Student: How does a nanobody grip a site where greasy side chains lie beside positively charged arginines and small polar serines? The target is a serine/threonine kinase protein from Cyanophyceae, possibly just one domain of it.

Target sequence: MITLSLMNPAQGTSIRDWSFTEETVIRIGRAPDNEVVLLSSVVSRHHVELRRERAHWEIFSLGANGTFIDGEQVTDQAKLMDGATIRLAASGPIIQVKIDHP

Starting nanobody: QVQLVESGGGLVQAGDSLRLSCAASGRISSDYLFGWFRQALGKEREFVAVILWGAGDTYYTDSVKGRFTISRDNAKNTVYLQMNSLKPEDTAVYYCARDGGGGYYTGEGENLYAYWGQGTQVTVSS

This is the structural model for those sequences.
Amino acid sequence: MITLSLMNPAQGTSIRDWSFTEETVIRIGRAPDNEVVLLSSVVSRHHVELRRERAHWEIFSLGANGTFIDGEQVTDQAKLMDGATIRLAASGPIIQVKIDHP
Amino acid sequence: QVQLVESGGGLVQAGDSLRLSCAASGRISSDYLFGWFRQALGKEREFVAVILWGAGDTYYTDSVKGRFTISRDNAKNTVYLQMNSLKPEDTAVYYCARDGGGGYYTGEGENLYAYWGQGTQVTVSS
């Protein structure tokens, strides 16, 4: 199971959570066809894609304003670790990742 | 001072259409989110639809997808909710809301909306 939490940066608390148990692809962006819809002016319509590989998750950066994991910009793709912080654009939404293994 | 004034509510028959308007005061930033919420008698207020003012992207609750359309008119500082194929279950007070700006919102959490209109009643008889 993977849980994505949209964070309130001023309070450090979660605004909303999404939990995925069966999905192997999770898309994040402004467009309504994403699994996680973030209506931010700095977020691309299709900004981030998370893909489950056998033992781990990969993150793919598709958005024009970039994607940052724990403060480091992702060039194309990276391994996504439990407890990672994803930021869409330099000043955009912050998503906290929790990966639970059965 | 932010003011949101809803209009366009009324009594209609099932299957009818109705358009709600939300007039917003002042300058509107491109990063503002405008949402429609509704509250039926005896129920919690629920999310209906949201629009990102600048880019025009929208998001809808499942029960209204394909029937309702949120839109905005930049020149009139107005947000609309076009409601087609109305059902008795759509009967509620409809509220317009706006966030504080700079949000990265999914459209559903009413706590993220800072400003609210007074509401307009929509009644759909069978």

Tutor: It has to cover the nonpolar surface while giving partners to any polar groups it buries. All structures and outcomes here are computed predictions, untested by experiment. Numbering is sequential along each chain, not an antibody scheme. Each variant is compared with the baseline, the best design so far.

Student: Does binding survive the binder's CDR2 substitution T58S intact?

Tutor: Yes, and it is predicted to improve. Threonine and serine both only graze target P32, so local contacts don't explain the gain. Elsewhere, binder D31 gains a hydrogen bond to target S41, binder L52 meets target L39, and binder A55 meets target R30, while binder Y104 leaves target L6, G92 and P93. T58S enters the baseline.

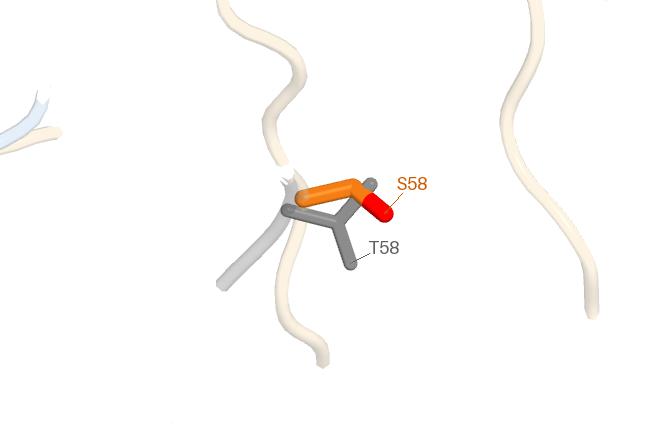
T58S, with the old side chain gray and the new one orange; target residues, blue in these close-ups, are too distant to appear here. Each close-up shows one of several predicted models, with close polar atoms joined by dashes; some don't hold up in repeat predictions, and the text doesn't count them.

Student: Does the D57E variant represent an improvement?

Tutor: No, a large predicted regression. In CDR2, D57 lies against target R30 and forms salt bridges with R30 and R45. With glutamate, no reliable binding pose emerges. The charge is unchanged, so the extra methylene probably misplaces the carboxylate.

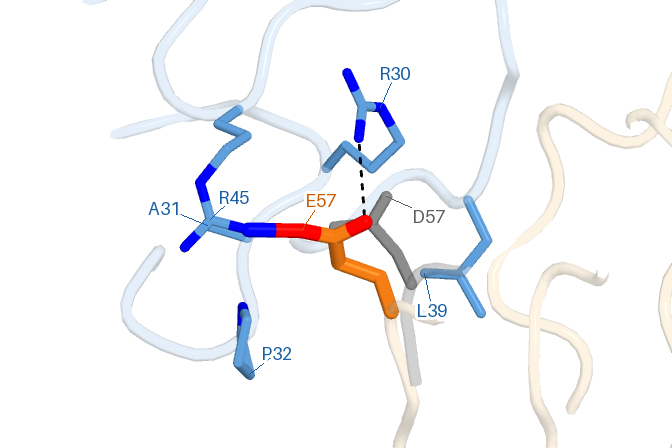
D57E with target R30, A31, P32, L39 and R45.

Student: What would you expect D31G, in CDR1, to do to binding strength?

Tutor: Probably weaken it. Aspartate accepts a hydrogen bond from target S41, whereas glycine makes no lasting contact. Losing that polar partner is the likely cost.

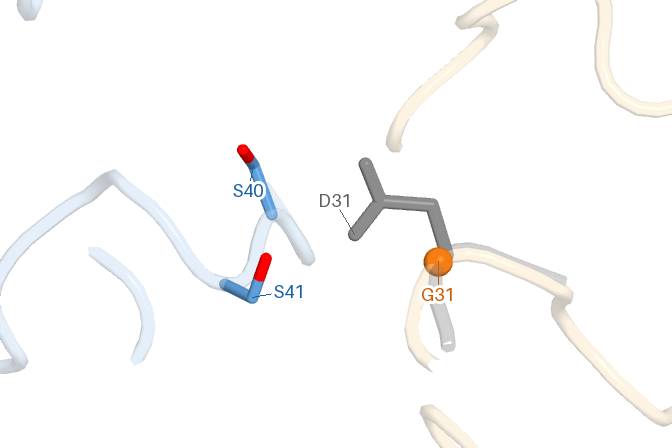
D31G with target S40 and S41.

Student: Choose one label for L52S with Y59I: beneficial, detrimental or neutral.

Tutor: Detrimental, and strongly so in the prediction. Within CDR2, L52 rests on target L39 and S40, and Y59 on target V37 and L39. With both replaced, the binder has no dependable placement. Smaller side chains may leave this nonpolar patch poorly covered, but neither substitution can be blamed individually.

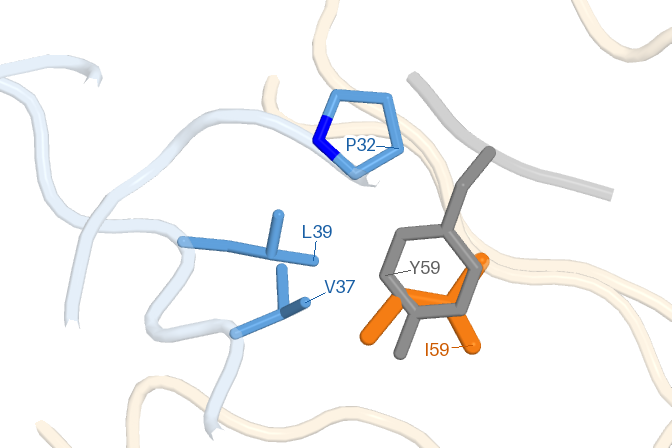
Y59I with target P32, V37 and L39.

Student: Does D57A reduce the binder's affinity?

Tutor: Yes, predicted affinity falls sharply, and the pose becomes uncertain. Alanine cannot form aspartate's salt bridges to target R30 and R45. Taken with D57E, this suggests the position needs both negative charge and short reach.

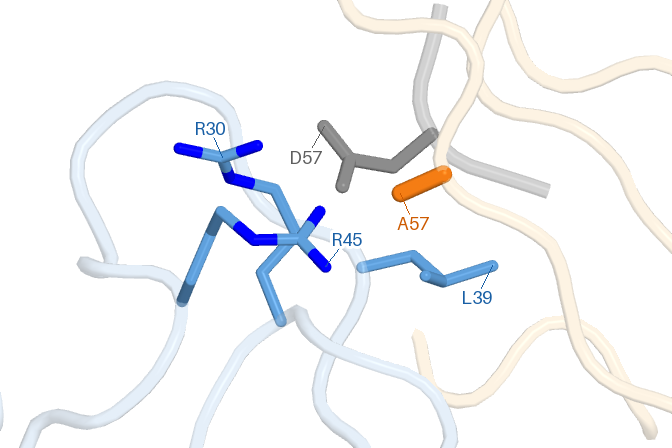
D57A with target R30, L39 and R45.

Student: Does binding survive L33F, in CDR1, intact?

Tutor: No, it is predicted to weaken. Leucine and phenylalanine both touch target L39, so the contacts don't show why. A rigid ring may fit the space less well.

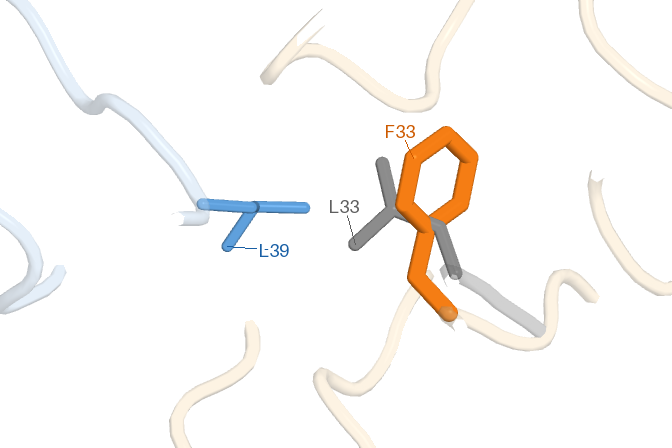
L33F with target L39.

Student: Is V50G, in CDR2, an improvement?

Tutor: No, a major regression in the model. Valine sits against target L39, and the glycine variant has no convincing pose. Removing the side chain plausibly leaves a cavity beside that leucine.

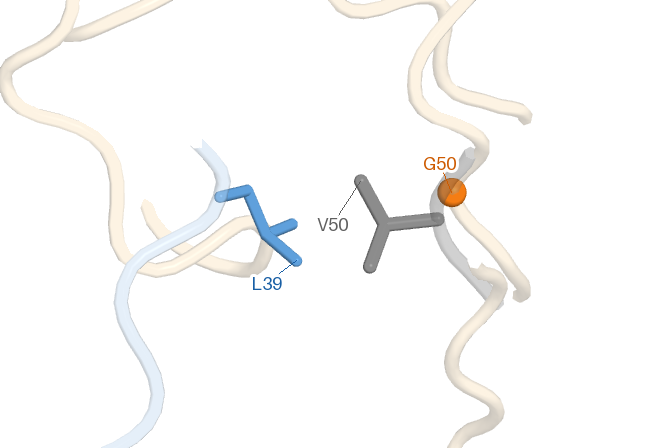
V50G with target L39.

Student: What do you expect A55E to do to binding?

Tutor: Probably strengthen it. Alanine at this CDR2 position simply touches target R30. Glutamate keeps that contact, adds a salt bridge to the same arginine and reaches target S41. The added charge pairing likely explains the gain, and A55E joins the baseline.

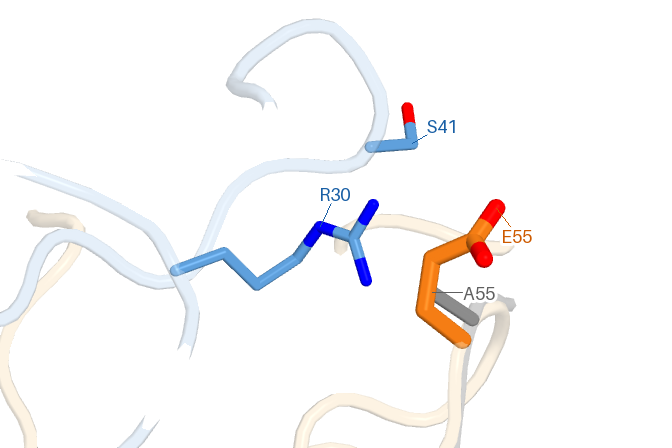
A55E with target R30 and S41.

Student: Which label fits L52R?

Tutor: Detrimental, by a wide computed margin. Leucine covers target L39 and S40, but with arginine no trustworthy pose is found. A long, positive side chain probably suits neither the nonpolar L39 nor the nearby target R30.

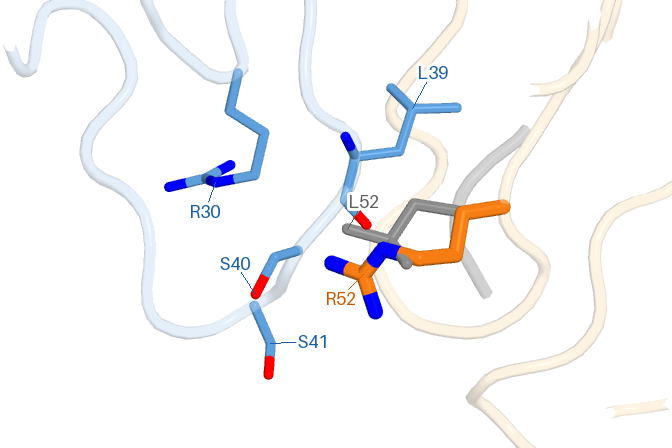
L52R with target R30, L39, S40 and S41.

Student: Does L33D reduce affinity?

Tutor: Yes, it is predicted to reduce it greatly. The leucine's contact with target L39 gives way to an unresolved pose. Burying a carboxylate against hydrocarbon is costly, which may be why aspartate fares worse than phenylalanine here.

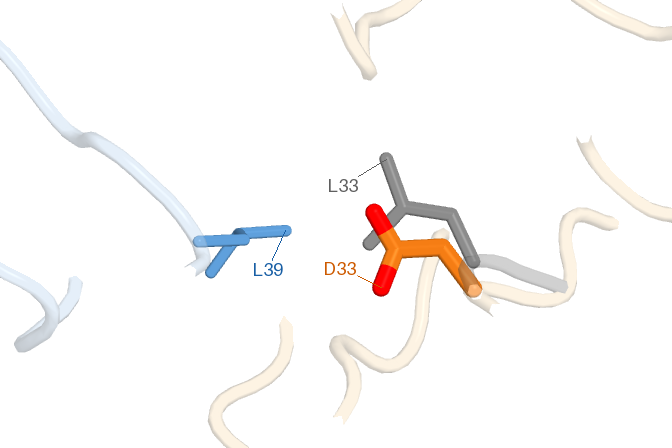
L33D, laid onto the earlier design's pose, with target L39.

Student: Does binding survive Y105F with E108Y, both in CDR3, intact?

Tutor: No, modelled binding weakens. Y105 nestles against target L6, L38, S40 and P93, and its backbone hydrogen-bonds to that of target L39. F105 only brushes L39. E108 has a salt bridge to target R16, while Y108 holds no steady contact.

The pose also shifts: binder Y104 gains target P93, but binder D31 loses its hydrogen bonds to target S41, and binder L52 slips off L39. This variant alone cannot apportion the loss.

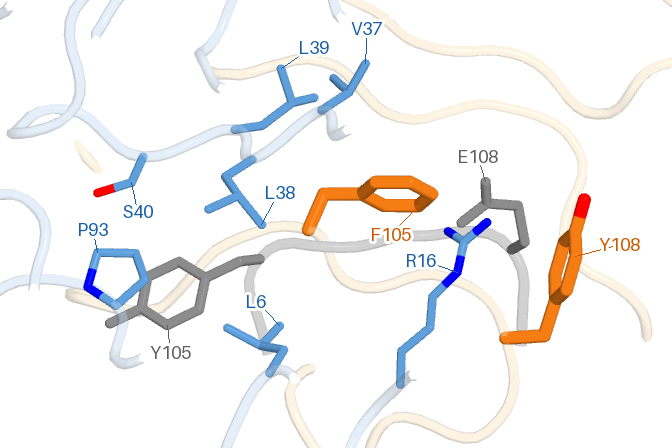
Y105F and E108Y with target L6, R16, V37, L38, L39, S40 and P93.

Student: Does V50I represent an improvement?

Tutor: No, a large computed regression. Isoleucine touches target L39 just as valine does. Binder T106 gains a hydrogen bond to target R16, while binder D31 loses its bond to the backbone of target S41. These changes hardly explain so large a drop, though the extra carbon may crowd a tight space.

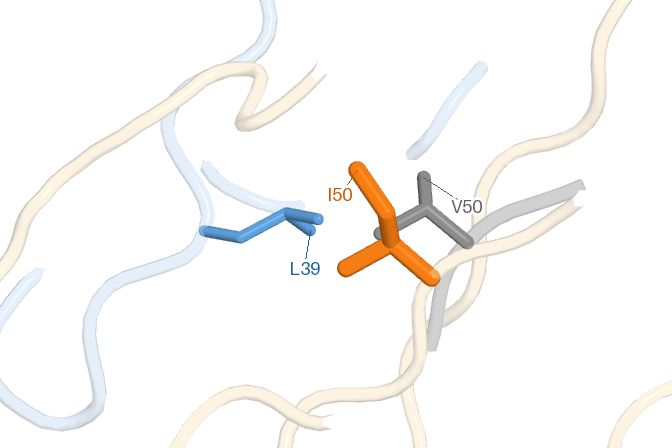
V50I with target L39.

Student: What would you expect from E108Y alone?

Tutor: Probably weaker binding. Tyrosine lies against target R16 and hydrogen-bonds to it, but the salt bridge is gone, and a neutral partner seems a poorer match for arginine. Other contacts lapse too: binder Y59 with target L39, binder Y104 with target I15, and binder Y105 with target L38. So E108Y is unfavorable even without Y105F, whose effect alone remains unknown.

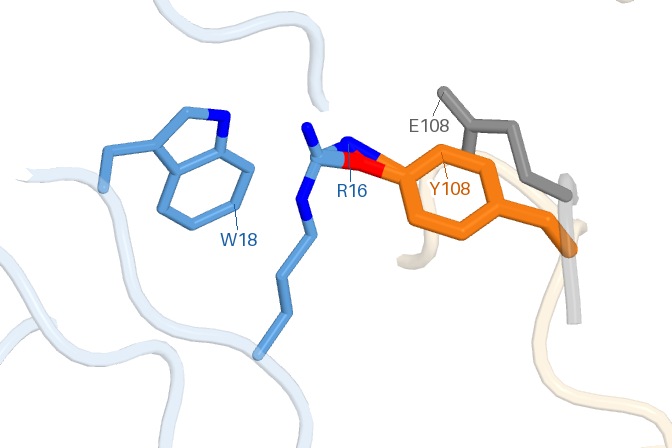
E108Y with target R16 and W18.

Student: How would you label V50L?

Tutor: Detrimental, and severely so in the prediction. Leucine retains valine's contact with target L39, but binder E108 loses its salt bridge to target R16. Since glycine, isoleucine and leucine all fare much worse, I infer a space closely matched to valine.

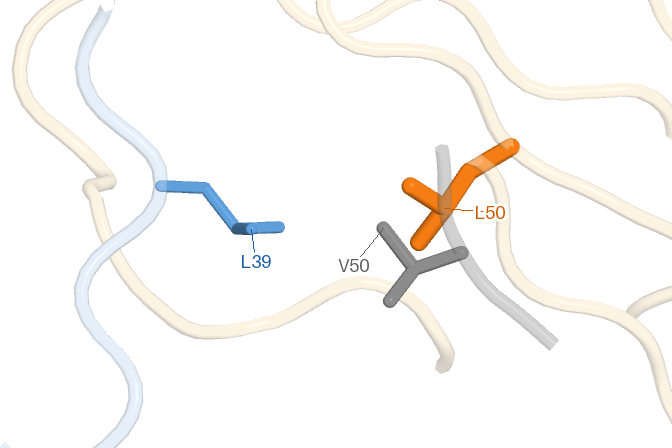
V50L with target L39.

Student: Does Y32D, in CDR1, reduce affinity?

Tutor: No, it is predicted to raise it. Neither residue has a persistent target contact, so the contacts offer no explanation. Loop shape or long-range attraction to the target's arginines might contribute, but that is conjecture. Y32D is carried forward.

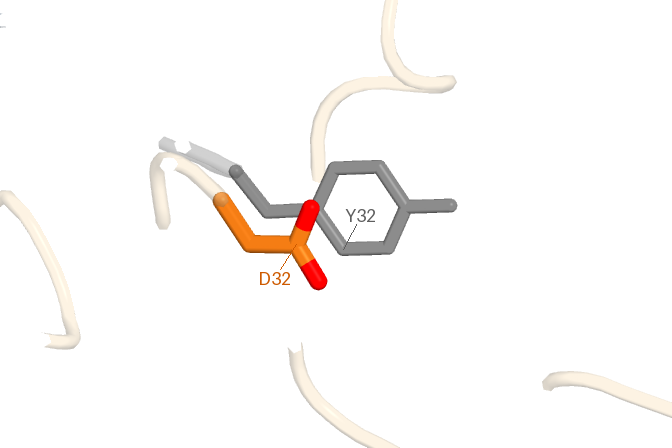
Y32D, with no target residue close enough to be drawn.

Student: Does binding survive T106V with L112F, both in CDR3, intact?

Tutor: Yes, and predicted binding improves. T106 touches target L6, while valine, with a methyl replacing the hydroxyl, touches both L6 and W18. L112 has no consistent contact in the baseline, whereas phenylalanine settles on target I15. Broader nonpolar coverage is a plausible reason, though the credit cannot be divided. Both substitutions are kept.

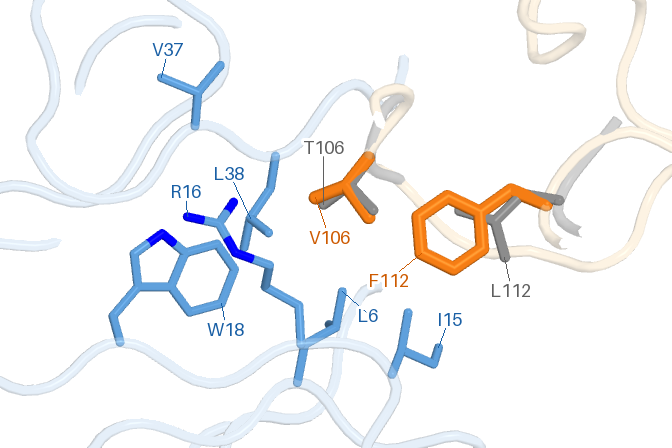
T106V and L112F with target L6, I15, R16, W18, V37 and L38.

Student: Which design is best overall?

Tutor: The one combining Y32D, A55E, T58S, T106V and L112F. It is predicted to bind far better than the start, and its interface is modelled with confidence.

Final nanobody: QVQLVESGGGLVQAGDSLRLSCAASGRISSDDLFGWFRQALGKEREFVAVILWGEGDSYYTDSVKGRFTISRDNAKNTVYLQMNSLKPEDTAVYYCARDGGGGYYVGEGENFYAYWGQGTQVTVSS

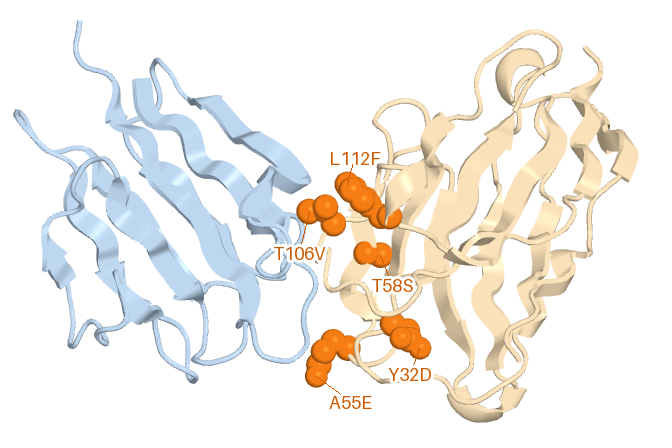
The final complex, with the target pale blue, the binder pale orange and side chains that differ from the start as orange spheres.

Student: So what does this target want from a binder?

Tutor: The predictions favor a closely fitted nonpolar cluster around target L39, made of binder L33, V50, L52 and Y59. Next to it they favor acidic partners: a short aspartate at binder 57 for target R30 and R45, and glutamate at binder 55 for R30. Binder D31 supplies hydrogen bonds to target S41, and binder E108 pairs with target R16.

In CDR3, the favored design keeps Y105, with its backbone bond to target L39, and covers target L6, W18 and I15 with the hydrophobic V106, F112 and Y104. Binder S58 and D32 are also preferred, for unclear reasons.

The predictions argue against putting charge at binder 33 or 52, a ring at 33, or anything larger or much smaller than valine at 50. They also disfavor lengthening the aspartate at 57 or giving up the carboxylates at 31, 57 and 108.